# Replacements in a minibinder against a bacterial metal-sensitive transcriptional regulator

The target, a metal-sensitive transcriptional regulator: MNRGATAARDGFGPGAHAAGVDPGIKAANLKHLKRIEGQVRGIAAMIEEDRYCADIIQQCAAVQESLRSVAKNLYRNHLQHCAVRSMHDPGPERDRMIEELLELSNRLTR

The starting binder, 80 residues long: SSAAASRRRSASLLIRLLPIIVRFLDNDDHDEDVFASIFADMREVIAELEENEGEDSPATEGARQLYEIYQREAEALLAQ

Computed backbone of the complex, before any changes:
């Protein structure tokens, strides 16, 4: 989400818009996070009110699923960007690509 | 030159994995037949990598590890 994304964000080619800067994906992720903020505030209110713990735990599970959805969307976007970049770049770091895919896949799954 | 051509083919084969993984992520219904189709496609890519670079190459081994990761995830999702 930092300096590497800056080069991809320059928009000097059509696919360069996809990673981290795509306005549609960015807006969707921010909207999702805004909803998650509300859910977390709701959990705090339920605790303050001494609500039934099973109801609170269910809400916690909903927040966890929402966060997983955001992470999945970020990874999906990264894969699409990676595919476009690989088609335009000869790919002299093939082994680096496979290592990155393994790392991200492991983090996303579980 | 022959080694360079082999590396380009392996890179092309590995790139084919990317849309397959996207299909996995898009299977929100956790449809078992869709998962089966995804894994069949991954096995095809792995088989072509094995033919191109052999069973012990980093590319082939990496693709097998990806297959195992997503196979375990599909099993977990189907068990829910």

The site is mostly helical. Binder helix 1 lies along target L79, A83 and their neighbours, while helix 3 meets target L101, L102 and S105. Binder D26, D28 and E53 pair with target R76, K72 and R94, respectively. All structures and outcomes here are computed, not measured.

## Round 1: A5E, A63L, Q65R

How do these three replacements fare against the start?

They are superior by the score and become the running best. Binder R65 keeps the glutamine's contact with target L102 and adds a salt bridge to E99, while binder E5 and L63 make no lasting contact. The new charge pair plausibly helps, but helix 1 contacts also shift, with binder R7 reaching target D89, so no single replacement earns the credit.

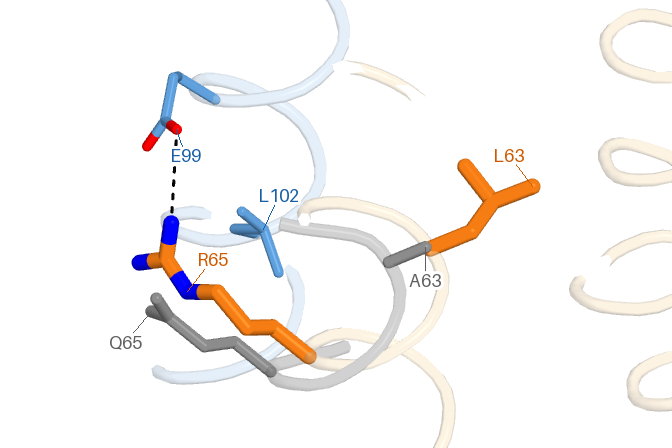
Q65R and A63L with target E99 and L102, showing old side chains in gray, new ones in orange and target residues in blue. The close-ups each come from a single predicted structure, whose polar contacts are dashed; the description keeps to bonds found in a majority of the models.

## Round 2: Y70W

What does a larger ring do at binder position 70?

By the score it is far inferior, and it is dropped. The tyrosine hydrogen-bonds to target Y75 and S105, whereas the variant cannot be placed reliably. Tryptophan lacks the hydroxyl and may fit poorly in this version of the binder.

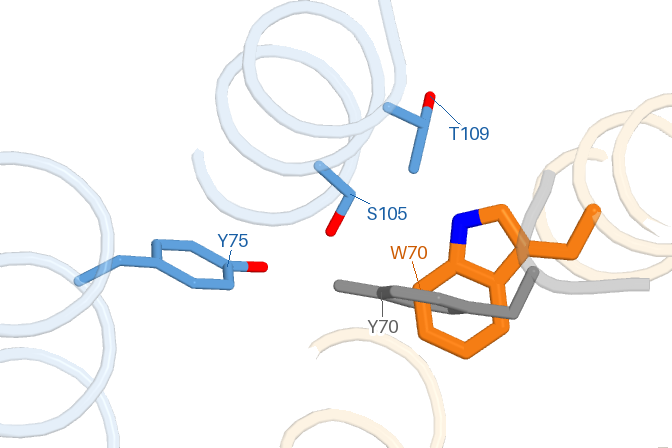
Y70W with target Y75, S105 and T109.

## Round 3: I69Q

How does glutamine compare with isoleucine on helix 3?

It is far inferior by the score, so I69 stays. The isoleucine rests against target S105 and N106; with glutamine, no dependable complex emerges. Even these polar neighbours may prefer a compact hydrophobic partner to a flexible amide.

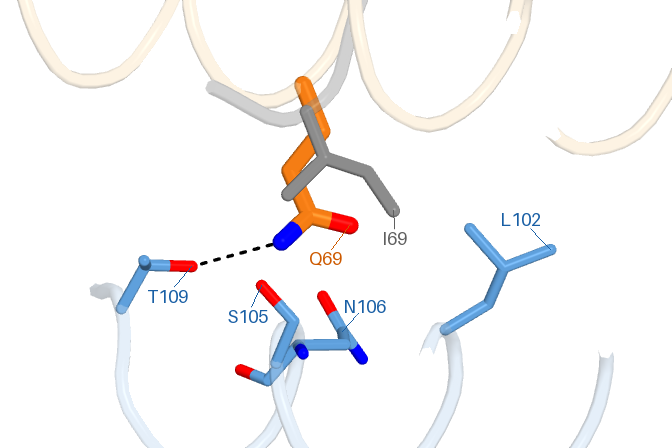
I69Q with target L102, S105, N106 and T109.

## Round 4: T60S

What follows from removing a methyl group at binder position 60?

The score is essentially level, and T60 remains. Neither side chain holds a contact with the target, which fits the result.

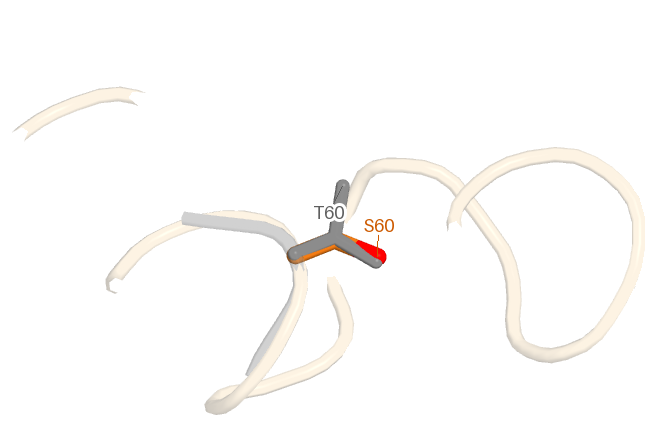
T60S, with no target residue near enough to draw.

## Round 5: S6A, R7A, F39L

How do three smaller side chains fare?

They roughly tie with the running best and are not kept. Binder A7 still touches target P90 but loses the arginine's bridge to D89, and binder Y70 loses its hydrogen bond to target Y75. Both interactions appear dispensable here. Binder positions 6 and 39 make no steady contact before or after.

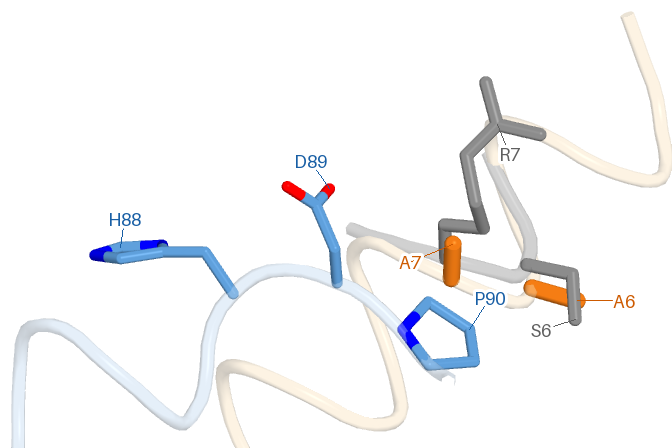
R7A and S6A with target H88, D89 and P90.

## Round 6: I15E, R72P, E73R

What comes of rearranging charges and adding a proline?

The variant is inferior by the score and is set aside. Binder I15 loses its hydrophobic contacts with target V84 and M87, and the glutamate only grazes H88. Binder R73 still meets target T109 but sits near the like-charged R68. Binder P72 gives up a faint contact with target N106 and may strain helix 3. Any of these could contribute.

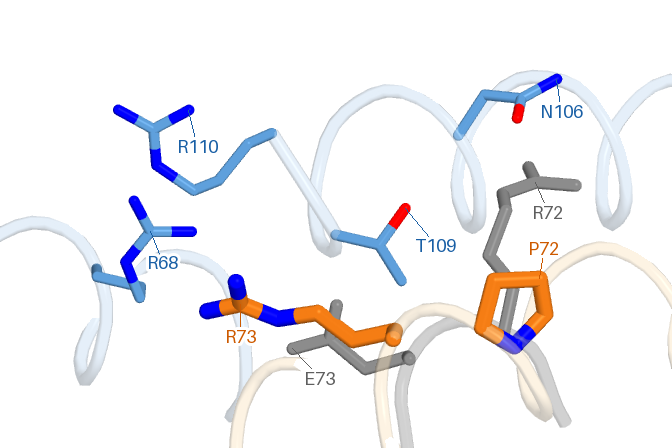
E73R and R72P with target R68, N106, T109 and R110.

## Round 7: I21H

How does histidine serve at binder position 21?

It proves far inferior by the score and is discarded. The isoleucine sits against target L79, while the variant's placement is uncertain. A polar ring is probably a poor partner for that leucine.

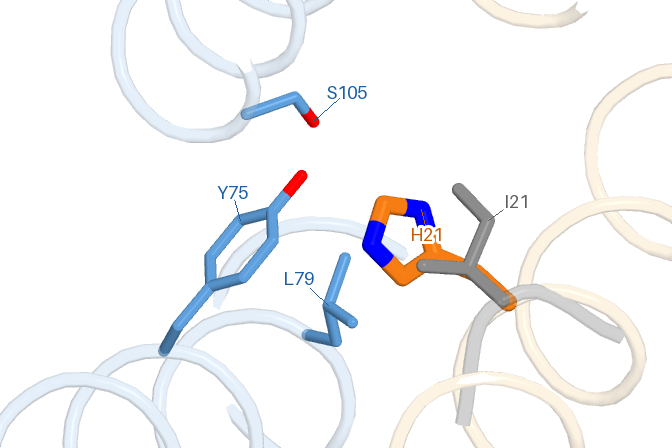
I21H with target Y75, L79 and S105.

## Round 8: L25E, E53S, I69V

What happens with one replacement in each helix?

The result is far inferior by the score, and none is kept. Beforehand, binder L25 lies against target K72 and Y75, binder E53 bridges to target R94, and binder I69 meets target S105 and N106. The variant has no trustworthy placement, and the likely costs in packing and charge pairing cannot be separated.

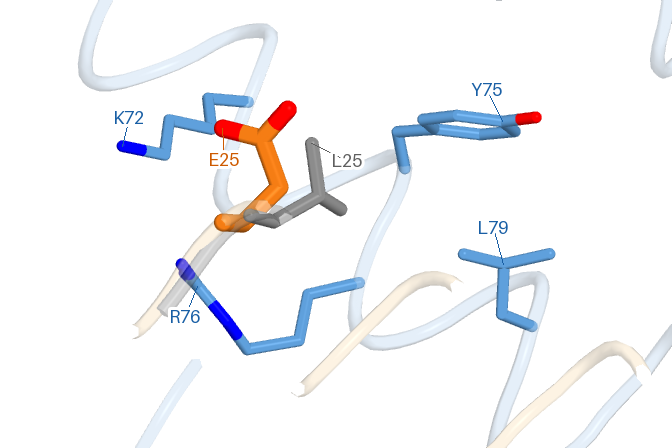
L25E, overlaid on the earlier design's pose, with target K72, Y75, R76 and L79.

## Round 9: L25D, A59M, R65K

How does this combination compare with the running best?

Far inferior by the score, it is dropped, and its contacts are uncertain. Binder K65 keeps the charge that pairs with target E99, while binder M59 adds bulk where alanine just brushes target R94 and I98. As in round 8, an acid replaces binder L25 beside target Y75, a shared suspect that neither round isolates.

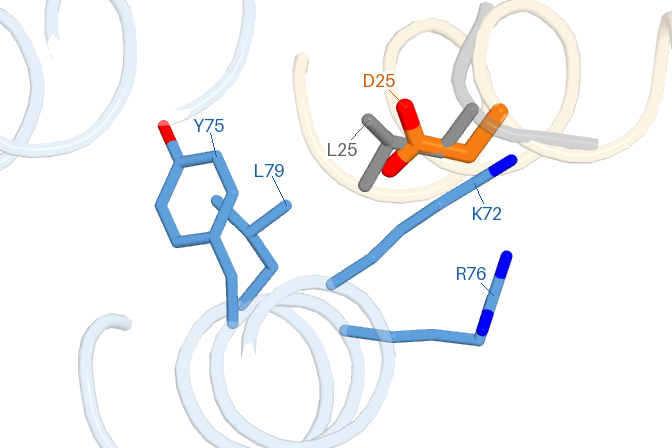
L25D, overlaid on the earlier design's pose, with target K72, Y75, R76 and L79.

## Round 10: R7T, L14Y, D28S

What do three hydroxyl-bearing side chains bring?

The design is far inferior by the score and is not adopted. No reliable complex is predicted. The replacements remove the charges that pair with target D89 and K72, and enlarge binder L14, which nestles against target M87 and R94. Round 5 tolerates losing binder R7, so positions 14 and 28 seem likelier causes.

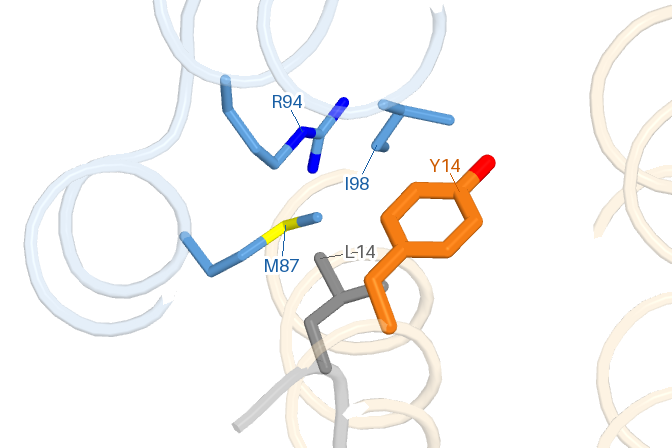
L14Y with target M87, R94 and I98.

## Round 11: A11S

What does one added hydroxyl do at binder position 11?

Serine is inferior by the score, so A11 stays. The alanine touches target H88; serine instead meets M87 and hydrogen-bonds to the S86 backbone. Meanwhile binder L14 loses target M87, and binder I15 and L18 lose target V84. The new bond apparently does not repay the lost hydrophobic packing.

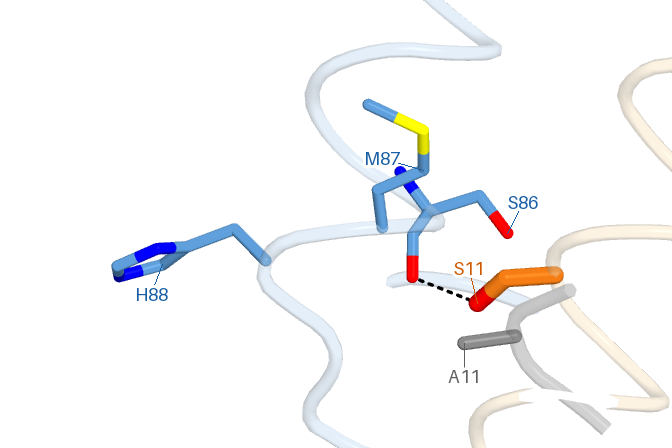
A11S with target S86, M87 and H88.

## Round 12: A11D, L18I, R65E

How do two acids and a leucine isomer fare?

Together they are inferior by the score and are left behind. Binder D11 leaves target H88 and only skims P90 and R94. Binder I18 keeps target A83 but trades V84 for L79 and C82. Binder E65 retains target L102 but cannot bridge to the acidic E99. Both the charge reversal and the altered helix 1 packing may matter.

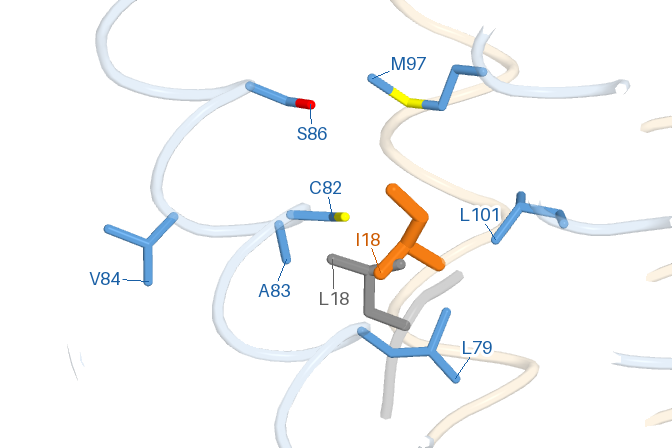
L18I with target L79, C82, A83, V84 and nearby residues.

## Round 13: I21L

What follows from moving a side-chain branch at binder position 21?

Leucine is superior by the score and joins the running best. Both isomers contact target L79, but binder V22 now reaches target Q80, while binder R7 loses its bridge to target D89. Unlike histidine, leucine keeps the position hydrophobic, and its shape may seat the helix better.

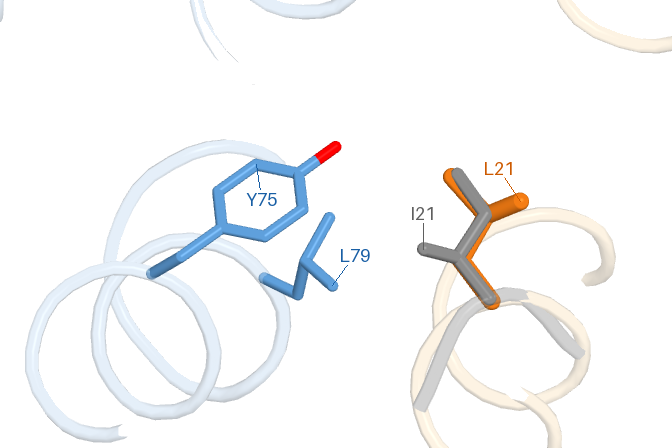
I21L with target Y75 and L79.

## Round 14: E53M

How does methionine compare with glutamate on helix 2?

The score rates it far inferior, and E53 remains. The salt bridge to target R94 dwindles to a glancing contact, and binder helix 1 loses contacts with target M87, H88 and P90. The charge pair probably anchors this end of the interface.

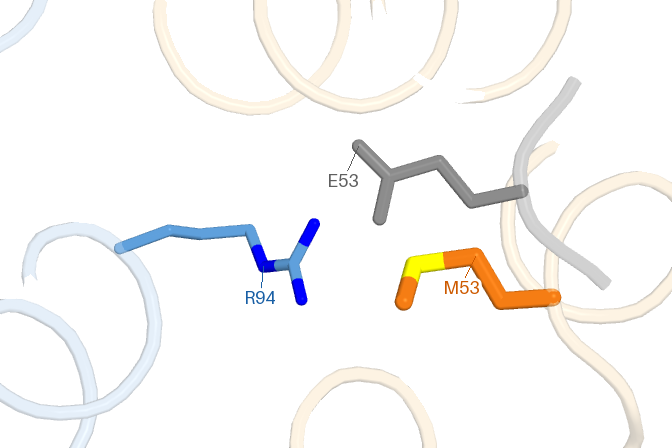
E53M with target R94.

## Round 15: R65Y

What does an aromatic ring do at binder position 65?

It scores about the same, and R65 is retained. Tyrosine keeps the contact with target L102 without bridging to E99. That bridge thus seems optional, a further reason for caution in crediting it for round 1.

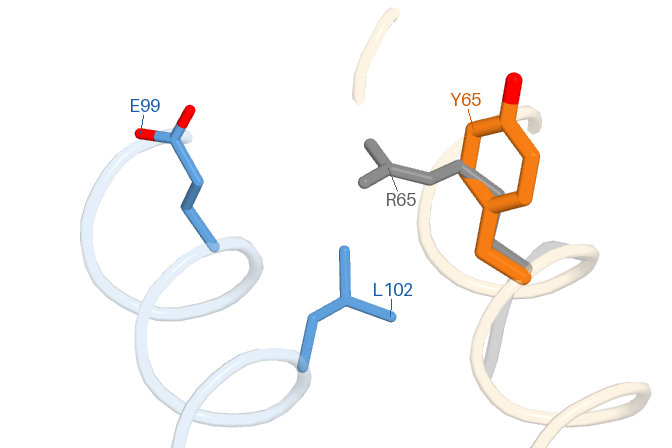
R65Y with target E99 and L102.

## Round 16: P19G, Y70W, Q71K

How does tryptophan 70 fare alongside two other replacements?

This design is superior by the score and becomes the running best. Binder W70 loses the tyrosine's hydrogen bond to target Y75, keeps one to S105, and spreads across Y75, S105, L108 and T109. Binder positions 19 and 71 make no steady contact before or after, while binder R7 regains its bridge to target D89.

Y70W alone is far inferior in round 2, so context matters. Removing a proline from helix 1, adding K71 or already carrying L21 may let the ring fit; the contacts do not say which.

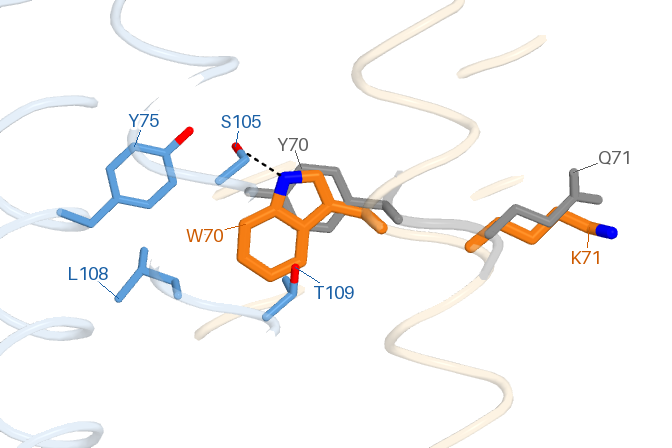
Y70W and Q71K with target Y75, S105, L108 and T109.

## Round 17: I15F, L25M, R65F

What comes of two phenylalanines and a methionine?

They are far inferior by the score, and the running best stands. Beforehand, binder I15 meets target V84, binder L25 meets target K72 and R76, and binder R65 meets target E99 and L102. The variant cannot be positioned with confidence. Since position 65 tolerates tyrosine, a shape mismatch at 15 or 25 seems likelier.

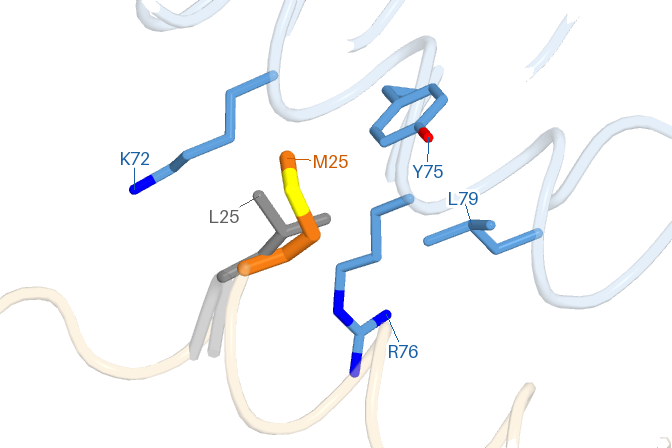
L25M, overlaid on the earlier design's pose, with target K72, Y75, R76 and L79.

## The resulting design and what the target wants

The overall best comes from round 16 and carries A5E, P19G, I21L, A63L, Q65R, Y70W and Q71K. It is far superior to the start by the score, with a confidently predicted interface.

Its sequence: SSAAESRRRSASLLIRLLGILVRFLDNDDHDEDVFASIFADMREVIAELEENEGEDSPATEGLRRLYEIWKREAEALLAQ

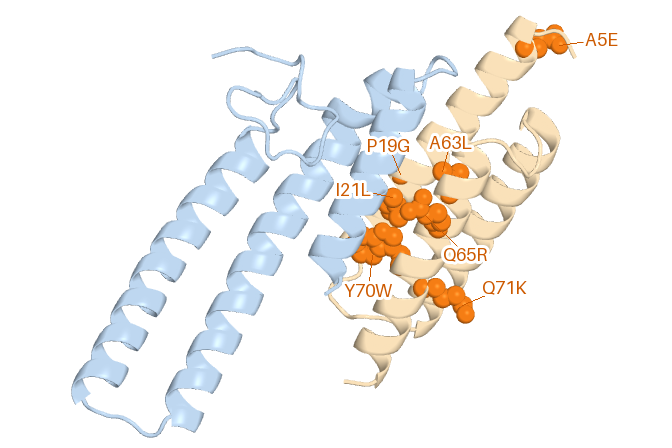
The whole complex, with the target pale blue, the binder pale orange and side chains that differ from the start as orange spheres.

The predictions favor an aliphatic face on binder helix 1: a small A11 by target H88, then binder L14, I15 and L18 around target V84 and M87, binder L21 and V22 on target L79, and binder L25 against target K72 and R76. On helix 3, they favor hydrophobic L66 and I69, plus an aromatic residue at 70 that hydrogen-bonds to target S105, with tryptophan depending on context.

Among charges, binder E53 opposite target R94 has the clearest support. Binder D26 and D28 keep their bridges but are never tested alone. Binder position 65 accepts arginine or tyrosine over target L102.

The predictions disfavor the polar replacements tried at binder positions 11, 21 and 69, and losing the acid at 53. Acids at 15, 25 or 65 and rings at 14 or 15 are also suspect, though that evidence comes only from combined replacements.